Engineer: The target is an MPN domain-containing protein from Gammaproteobacteria, with this sequence: MRNSNNKHDYPFKTSELNELLERAAEALATKYKREGTFTNPTNVKEFLKLKLGAHDREVFAVIFLDNQHQLISFEELFFGTIDAASIYPREVLKAALNHNAAAVVLAHNHPSGIAEPSLADRRITQRLVDALKLVDLRVLDHIVVGEDCVSFAEKGWV

The starting design is a 79-residue minibinder: VSEEYVEEVRRNAERYKRELKEALRLARKGELSRRALQRQILYLFAAYLEIEAAGDPSLAELKEEAKELIREVMRFLRQ

Computed backbone of the complex, before any changes:
Amino acid sequence: MRNSNNKHDYPFKTSELNELLERAAEALATKYKREGTFTNPTNVKEFLKLKLGAHDREVFAVIFLDNQHQLISFEELFFGTIDAASIYPREVLKAALNHNAAAVVLAHNHPSGIAEPSLADRRITQRLVDALKLVDLRVLDHIVVGEDCVSFAEKGWV
Amino acid sequence: VSEEYVEEVRRNAERYKRELKEALRLARKGELSRRALQRQILYLFAAYLEIEAAGDPSLAELKEEAKELIREVMRFLRQ
Repeated sequence: MRNSNNKHDYPFKTSELNELLERAAEALATKYKREGTFTNPTNVKEFLKLKLGAHDREVFAVIFLDNQHQLISFEELFFGTIDAASIYPREVLKAALNHNAAAVVLAHNHPSGIAEPSLADRRITQRLVDALKLVDLRVLDHIVVGEDCVSFAEKGWV
Repeated sequence: VSEEYVEEVRRNAERYKRELKEALRLARKGELSRRALQRQILYLFAAYLEIEAAGDPSLAELKEEAKELIREVMRFLRQ
């Protein structure tokens, strides 16, 4: 089904690459969950690079975790330019309630490849931390994904 | 922020507080589904954030009342 005409000239592009990335992300998540090491900063960054690294626009996502900080689910919640007006704490809470989550890791990508967080990224993170504290939903970190990853927790911002 | 905005924020938060109190009462009796209660808490949660954004001291007691109810409902949902 691959490689012969226009239909086959396409198979090794976006869709097949995305399937491979999803399978790799799932395999890492399974390994790290079994080992109890999913929220290790290196492991979370590897998982998020696979989930978000190929997006050509900004995507804001949330990792939902149980009381033992094991992965429940990963959801992409907001798309396009990420700013304070486009990020809704209510939608994060809604998804967290649907998953019965105890904690979260926030994530978004910079399609430019430059992972340095903007001032807006820092303000949005603090707003979510403060809003979710009301309901005892812990924000453990915010990871910005570019060619590499930057962790808010490692910078002391979370 | 204008006095009109503050009064709108107050009115909405008072309404959602009353509605969430009733939803919790029904849920404790098994007369409201868990999912319906989860939807109802989102309204007061959003209203609470509007109270914070308004920053008006006249809303301080309402803010604390909303916070206490939200936390009470969360405890029920997590048991």

How does it sit?

Analyst: Every structure here is a prediction, and every binding outcome is inferred from those structures rather than measured. Binder helices 2 and 3 cover a largely hydrophobic target patch formed by P89, L93, L97, A131, L134 and V135. The binder lays L42, F45, Y48, L49, I70 and M74 against it, while its R35, Q38, R71 and R78 make polar contacts around the edge.

Engineer: The first round is Q38→D, in helix 2.

Analyst: Q38 rests against target L97 and hydrogen-bonds to its backbone. The substitution is predicted to be severely damaging, and the binder can no longer be placed reliably. Aspartate cannot donate that hydrogen bond, and its charge is probably unwelcome beside a leucine.

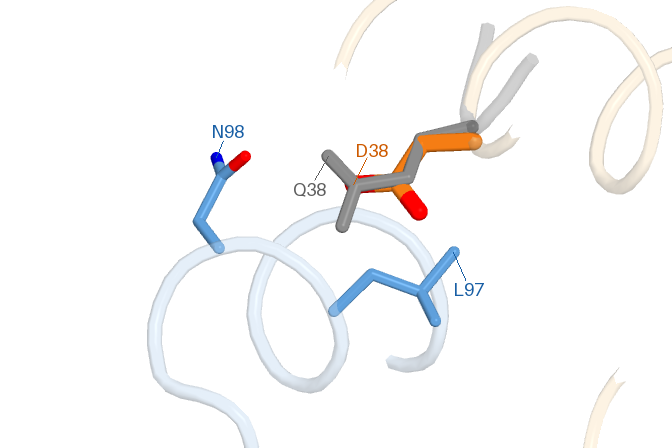
Q38→D, with the old side chain gray, the new one orange, and target L97 and N98 blue. The close-ups each come from a single predicted structure, whose polar contacts are dashed; the text follows the consensus of the predictions, so the two can differ.

Engineer: What about R71→K with R78→M, both in helix 3?

Analyst: R71 forms a salt bridge with target D136, and R78 hydrogen-bonds to the backbone of target V135. The pair comes out behind in the prediction. K71 leans on target L134 instead, and M78 finds no stable partner. Losing both polar links may be the cost, though the two effects cannot be separated.

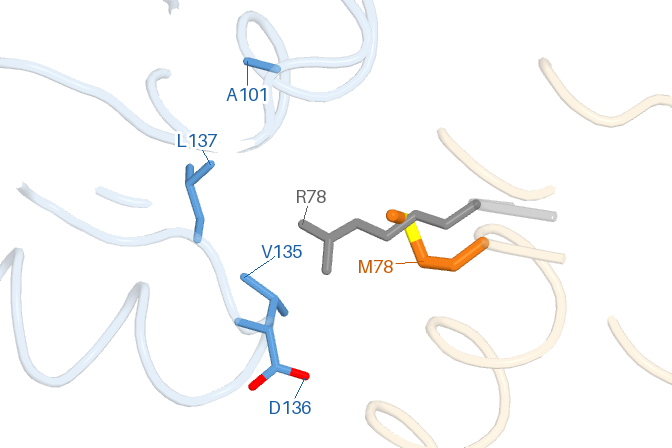
R78→M beside target A101, V135, D136 and L137.

Engineer: How does S33→P fare?

Analyst: S33 lies in the loop before helix 2 and has no lasting contact with the target. Proline is predicted to be advantageous, so this variant becomes the parent for the next round. P33 has no lasting contact either, leaving the gain unexplained by the interface. It might stiffen the loop leading into the helix.

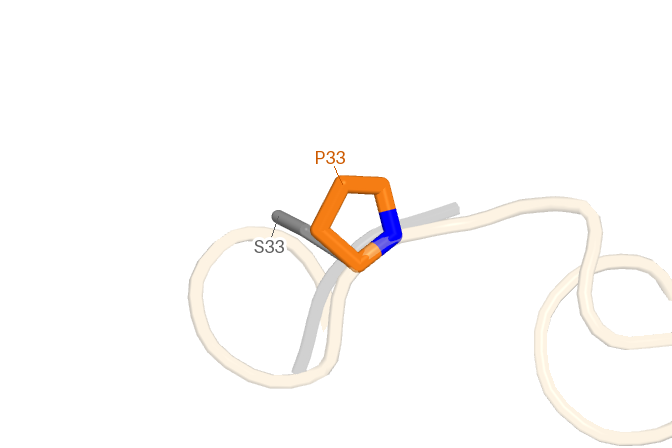
S33→P, with no target residue near enough to draw.

Engineer: Next is Y48→D, in helix 2.

Analyst: Y48 lies against target L134. The variant falls far behind the parent in the prediction, with no dependable binding position. A short, charged side chain is probably a poor replacement for a ring covering a leucine.

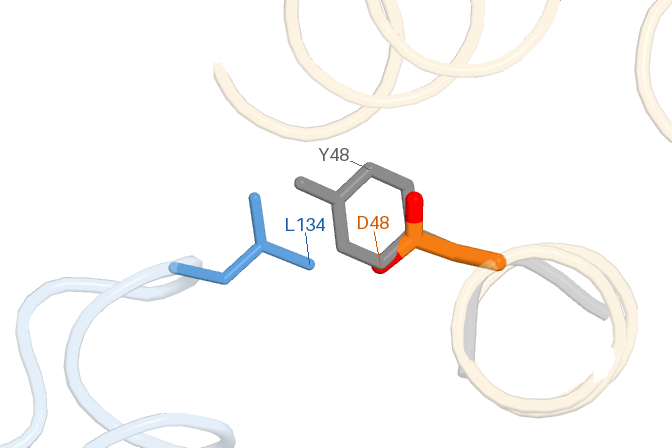
Y48→D overlaid on the parent's pose, near target L134.

Engineer: And M74→I, in helix 3?

Analyst: M74 spans target L97 and V135. Isoleucine is predicted to do heavy damage. It reaches only V135, and elsewhere binder L49 loses target A131 while binder R78 loses a hydrogen bond to the backbone of target D136. The shorter, branched side chain seems unable to bridge the same gap.

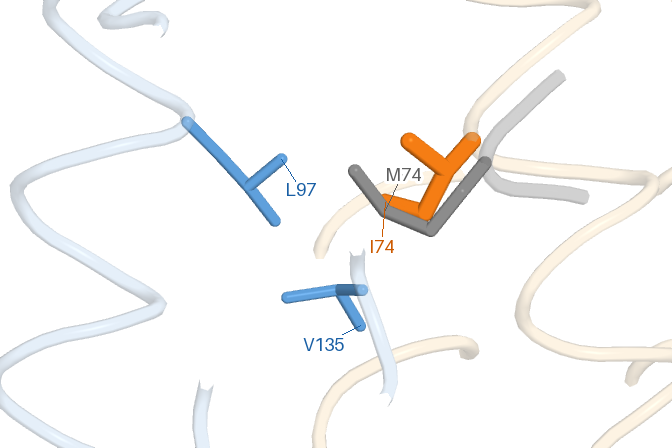
M74→I with target L97 and V135.

Engineer: This round pairs I70→T with R78→P.

Analyst: Both are in helix 3. I70 touches target L134, while the parent's R78 hydrogen-bonds to the backbone of target V135 and D136 and rests on the latter. In the prediction the pair comes out far behind, and no convincing complex forms. Threonine adds polarity to a hydrophobic contact, and proline removes the hydrogen bonds and may distort the helix end. Either could be responsible.

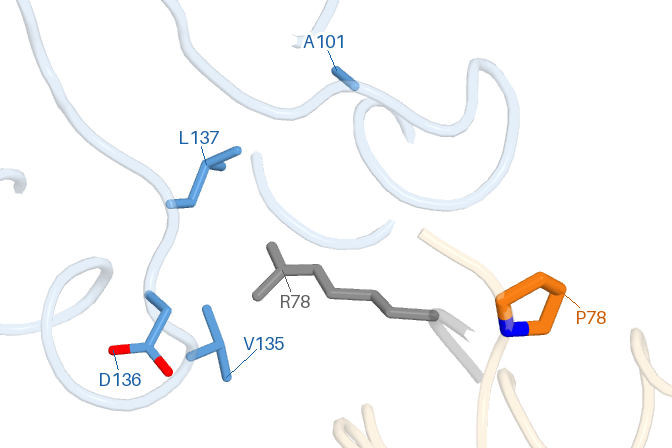
R78→P overlaid on the parent's pose, near target V135 and D136.

Engineer: What happens with Q38→N and L42→V, in helix 2?

Analyst: Q38 has its packing and backbone hydrogen bond at target L97, and L42 touches target R90, L93 and K94. This variant comes out ahead in the prediction and becomes the parent, retaining P33. N38 still touches L97 without the hydrogen bond, and V42 keeps L93 and K94 but not R90. Those losses do not explain a gain. Smaller side chains may let the helix settle better, but neither substitution can be credited alone.

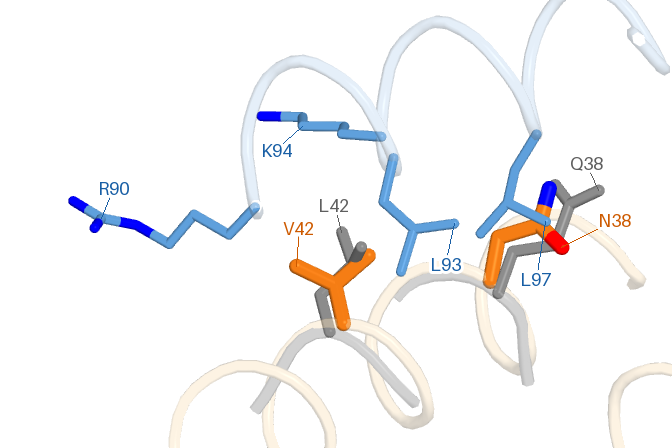
Q38→N and L42→V with target R90, L93, K94 and L97.

Engineer: Then N38→M with I41→R, on the same helix?

Analyst: N38 sits against target L97, which I41 only grazes. Together the substitutions are predicted to be very damaging, leaving the binder's placement uncertain. Two longer side chains, one of them charged, may crowd that leucine.

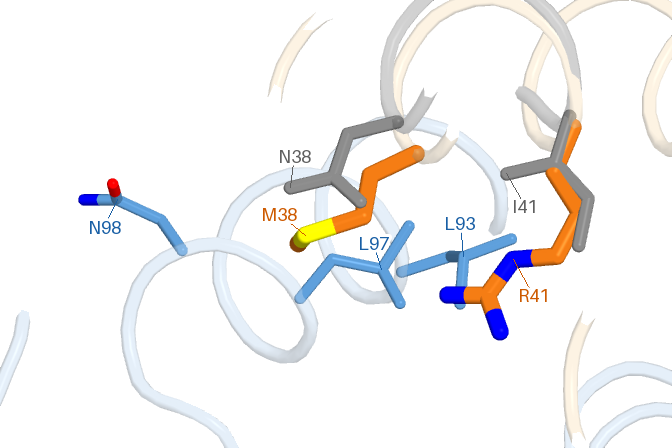
N38→M and I41→R overlaid on the parent's pose, near target L93, L97 and N98.

Engineer: What does Y48→M do?

Analyst: It replaces the ring resting on target L134, and the design lands far behind in the prediction. M48 still touches L134, but other contacts shift. Binder N38 gains a backbone hydrogen bond at target L97, and binder I41 now packs there. Binder I70 moves from target L134 to V135, while binder V42 and L49 lose target L93 and P89 respectively. Taken with the aspartate result, this suggests the ring helps seat the binder.

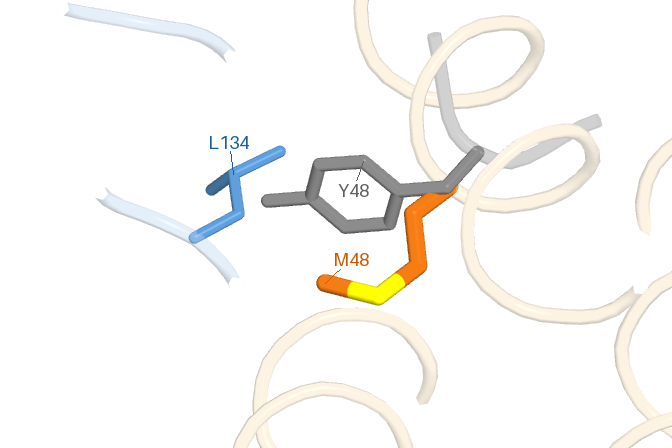
Y48→M next to target L134.

Engineer: Now V42→L together with F45→Y.

Analyst: V42 touches target L93 and K94. F45, a turn along helix 2, nestles among target P89, R90, L93, A131, L134 and V135. The predicted damage is large, and no trustworthy pose emerges. Leucine at 42 was accommodated in earlier parents, so I suspect the tyrosine hydroxyl entering a hydrophobic pocket, although this round does not isolate it.

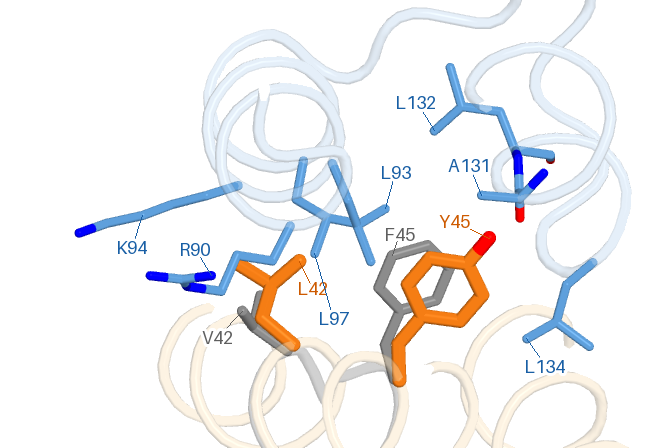
V42→L and F45→Y overlaid on the parent's pose, near target R90, L93, K94, A131 and L134.

Engineer: How about R71→Q, in helix 3?

Analyst: In this parent, R71 hydrogen-bonds to the backbone of target L134. Glutamine is predicted to be tolerated, coming out about level, and the parent keeps arginine. Q71 makes the same hydrogen bond, which suggests a positive charge is dispensable here.

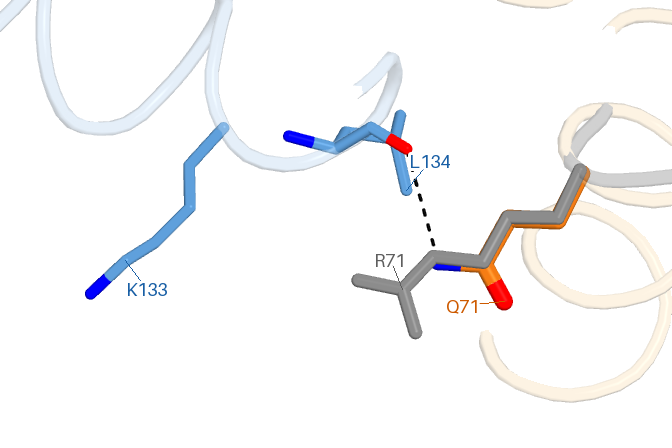
R71→Q with target K133 and L134.

Engineer: And F45→L on its own?

Analyst: F45 occupies the pocket between the target helix carrying L93 and the one carrying L134. Leucine comes out far behind in the prediction, and the binder has no well-defined position. It is hydrophobic too, but probably lacks the size and flat shape to fill that space.

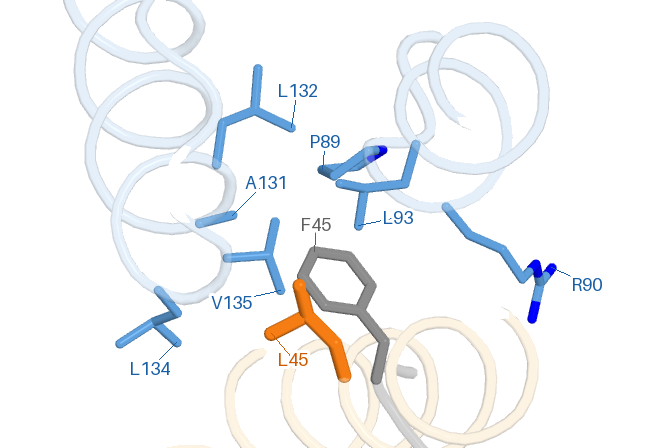
F45→L among target P89, R90, L93, A131, L134 and V135.

Engineer: What is the prediction for M74→G?

Analyst: Removing the side chain that lies across target L97 and V135 is predicted to be highly damaging. G74 makes no persistent contact, and binder F45 loses target V135 as well. Glycine likely leaves a cavity and may also loosen helix 3.

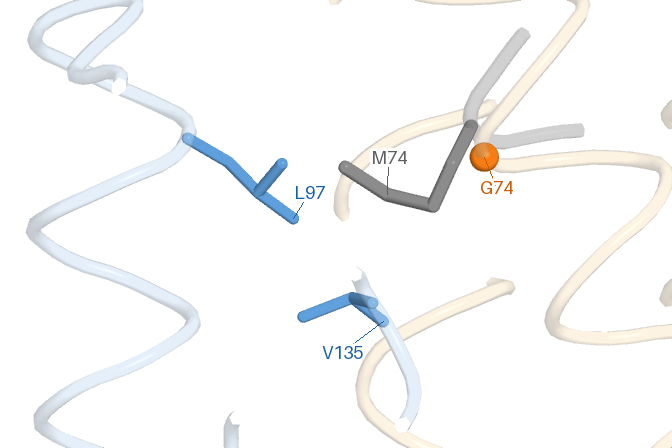
M74→G beside target L97 and V135.

Engineer: Suppose it is M74→Y, along with R78→L.

Analyst: M74 covers target L97 and V135, and R78 hydrogen-bonds to the latter's backbone. The prediction puts this variant far behind. Y74 keeps both partners, adds target L93 and hydrogen-bonds to the backbone of target A101, while L78 merely brushes target N100 and A101. Binder R71 gains packing against target L134 and a backbone hydrogen bond to target K133, but binder V42 loses target L93. The added contacts do not account for the result. The bulky ring may shift the binder, or the missing arginine may matter.

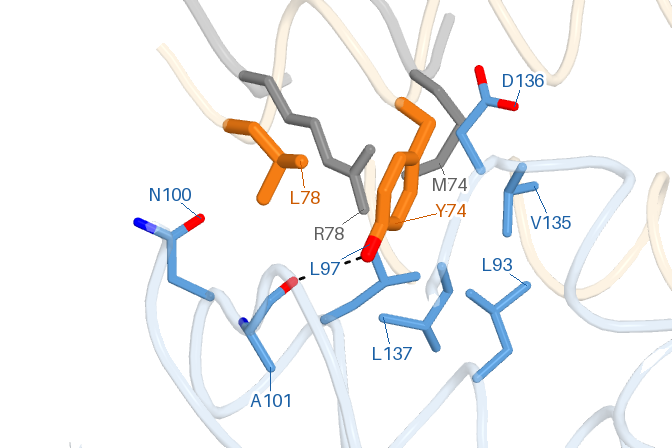
M74→Y and R78→L with target L93, L97, N100, A101 and V135.

Engineer: Next is I70→V, also in helix 3.

Analyst: I70 presses against target L134. Trimming it by one carbon is predicted to be strongly damaging. V70 still touches L134, and binder R78 even gains a salt bridge with target D136, so the contacts offer no clear explanation. Looser packing is one possibility.

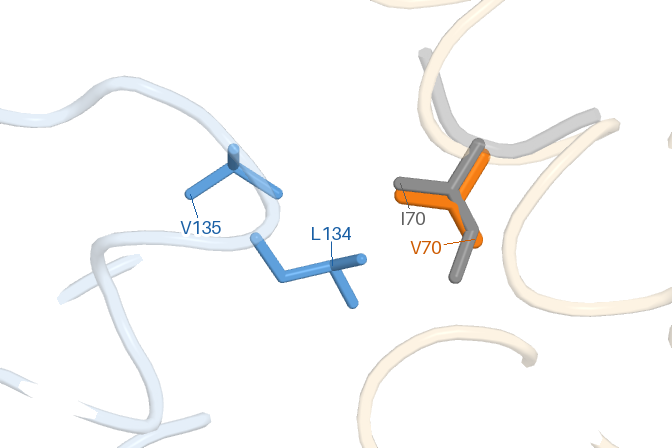
I70→V near target L134 and V135.

Engineer: What about F45→I with L49→Y?

Analyst: F45 fills its pocket, and L49, a turn further along helix 2, touches target P89 and A131. The pair ends far behind the parent in the prediction, without a credible docked arrangement. Isoleucine may underfill the pocket while tyrosine crowds its rim, but their shares are unknown.

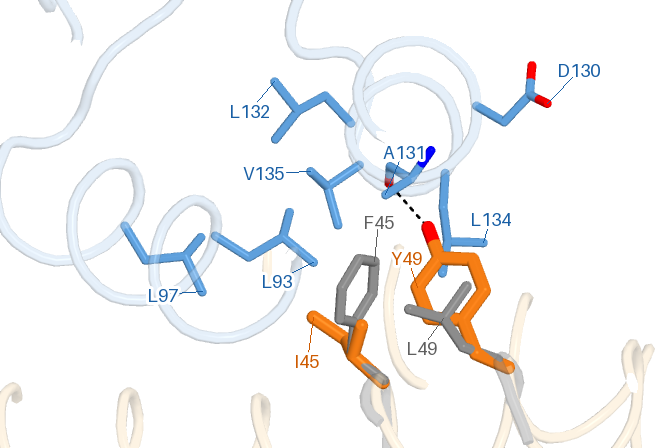
F45→I and L49→Y with target L93, A131, L134 and V135.

Engineer: And R34→M with L49→P?

Analyst: R34, early in helix 2, only skims target N100, whereas L49 sits on target P89 and A131. Severe damage is predicted. Neither new residue holds a contact with the target. Proline is the likelier culprit, since it removes packing and tends to break helices, though it is not tried alone.

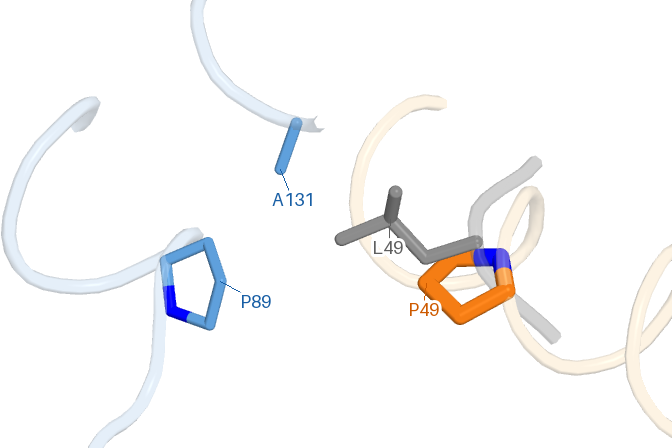
L49→P beside target P89 and A131.

Engineer: How does F45→M come out?

Analyst: The ring being replaced touches both target helices, from P89 and L93 across to A131 and V135. Methionine trails far behind in the prediction, and the binder finds no reliable seat. As with leucine, an aliphatic chain apparently cannot stand in for the broad, rigid ring.

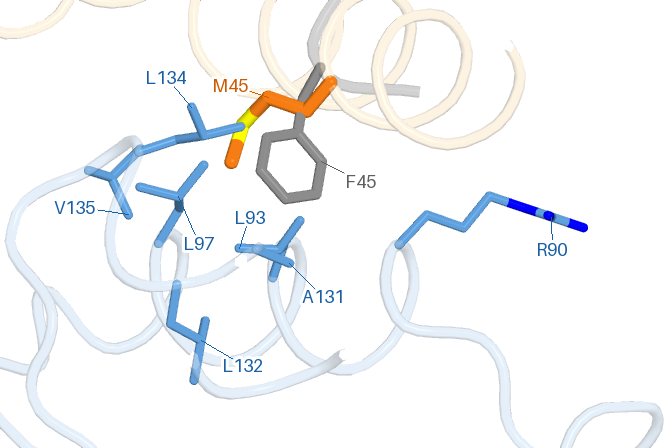
F45→M among target R90, L93, A131, L134 and V135.

Engineer: Which design is best overall?

Analyst: The one carrying S33→P, Q38→N and L42→V. It comes out far ahead of the start in the prediction, with a confidently modelled interface. Its sequence is: VSEEYVEEVRRNAERYKRELKEALRLARKGELPRRALNRQIVYLFAAYLEIEAAGDPSLAELKEEAKELIREVMRFLRQ

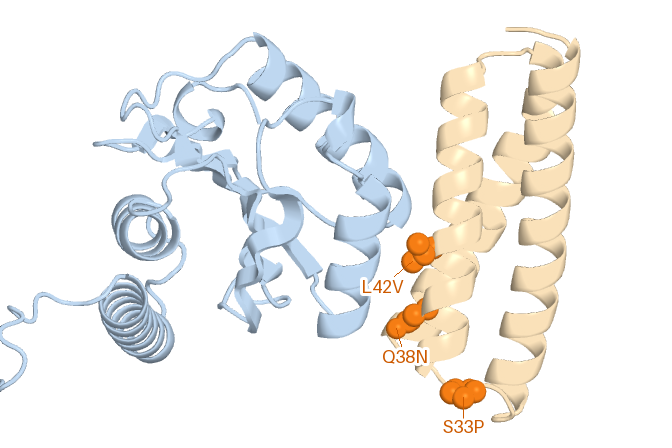
The final complex, with the target pale blue, the binder pale orange, and side chains that differ from the start as orange spheres.

Engineer: So what does this target want from a binder?

Analyst: The predictions favor a closely fitted hydrophobic face centred on binder F45, whose ring fills the pocket between target L93 and L134. Around it they prefer the binder's aromatic Y48 and full-sized I70 against target L134, and its long, flexible M74 across target L97 and V135. Binder L49 on target P89 and A131 also looks worth keeping, though it only changes alongside other residues.

At the binder's edges, they favor the compact pair N38 and V42, proline in the loop at 33, and a hydrogen-bond donor at 71, either arginine or glutamine. Binder R78 probably helps by reaching the target backbone, but that evidence also comes from paired substitutions.

They argue against aspartate beside target L97 or L134, against proline or glycine at the helical contact positions tried, and against treating hydrophobic side chains as interchangeable. On this patch, predicted binding appears to depend more on matching shape than on adding contacts.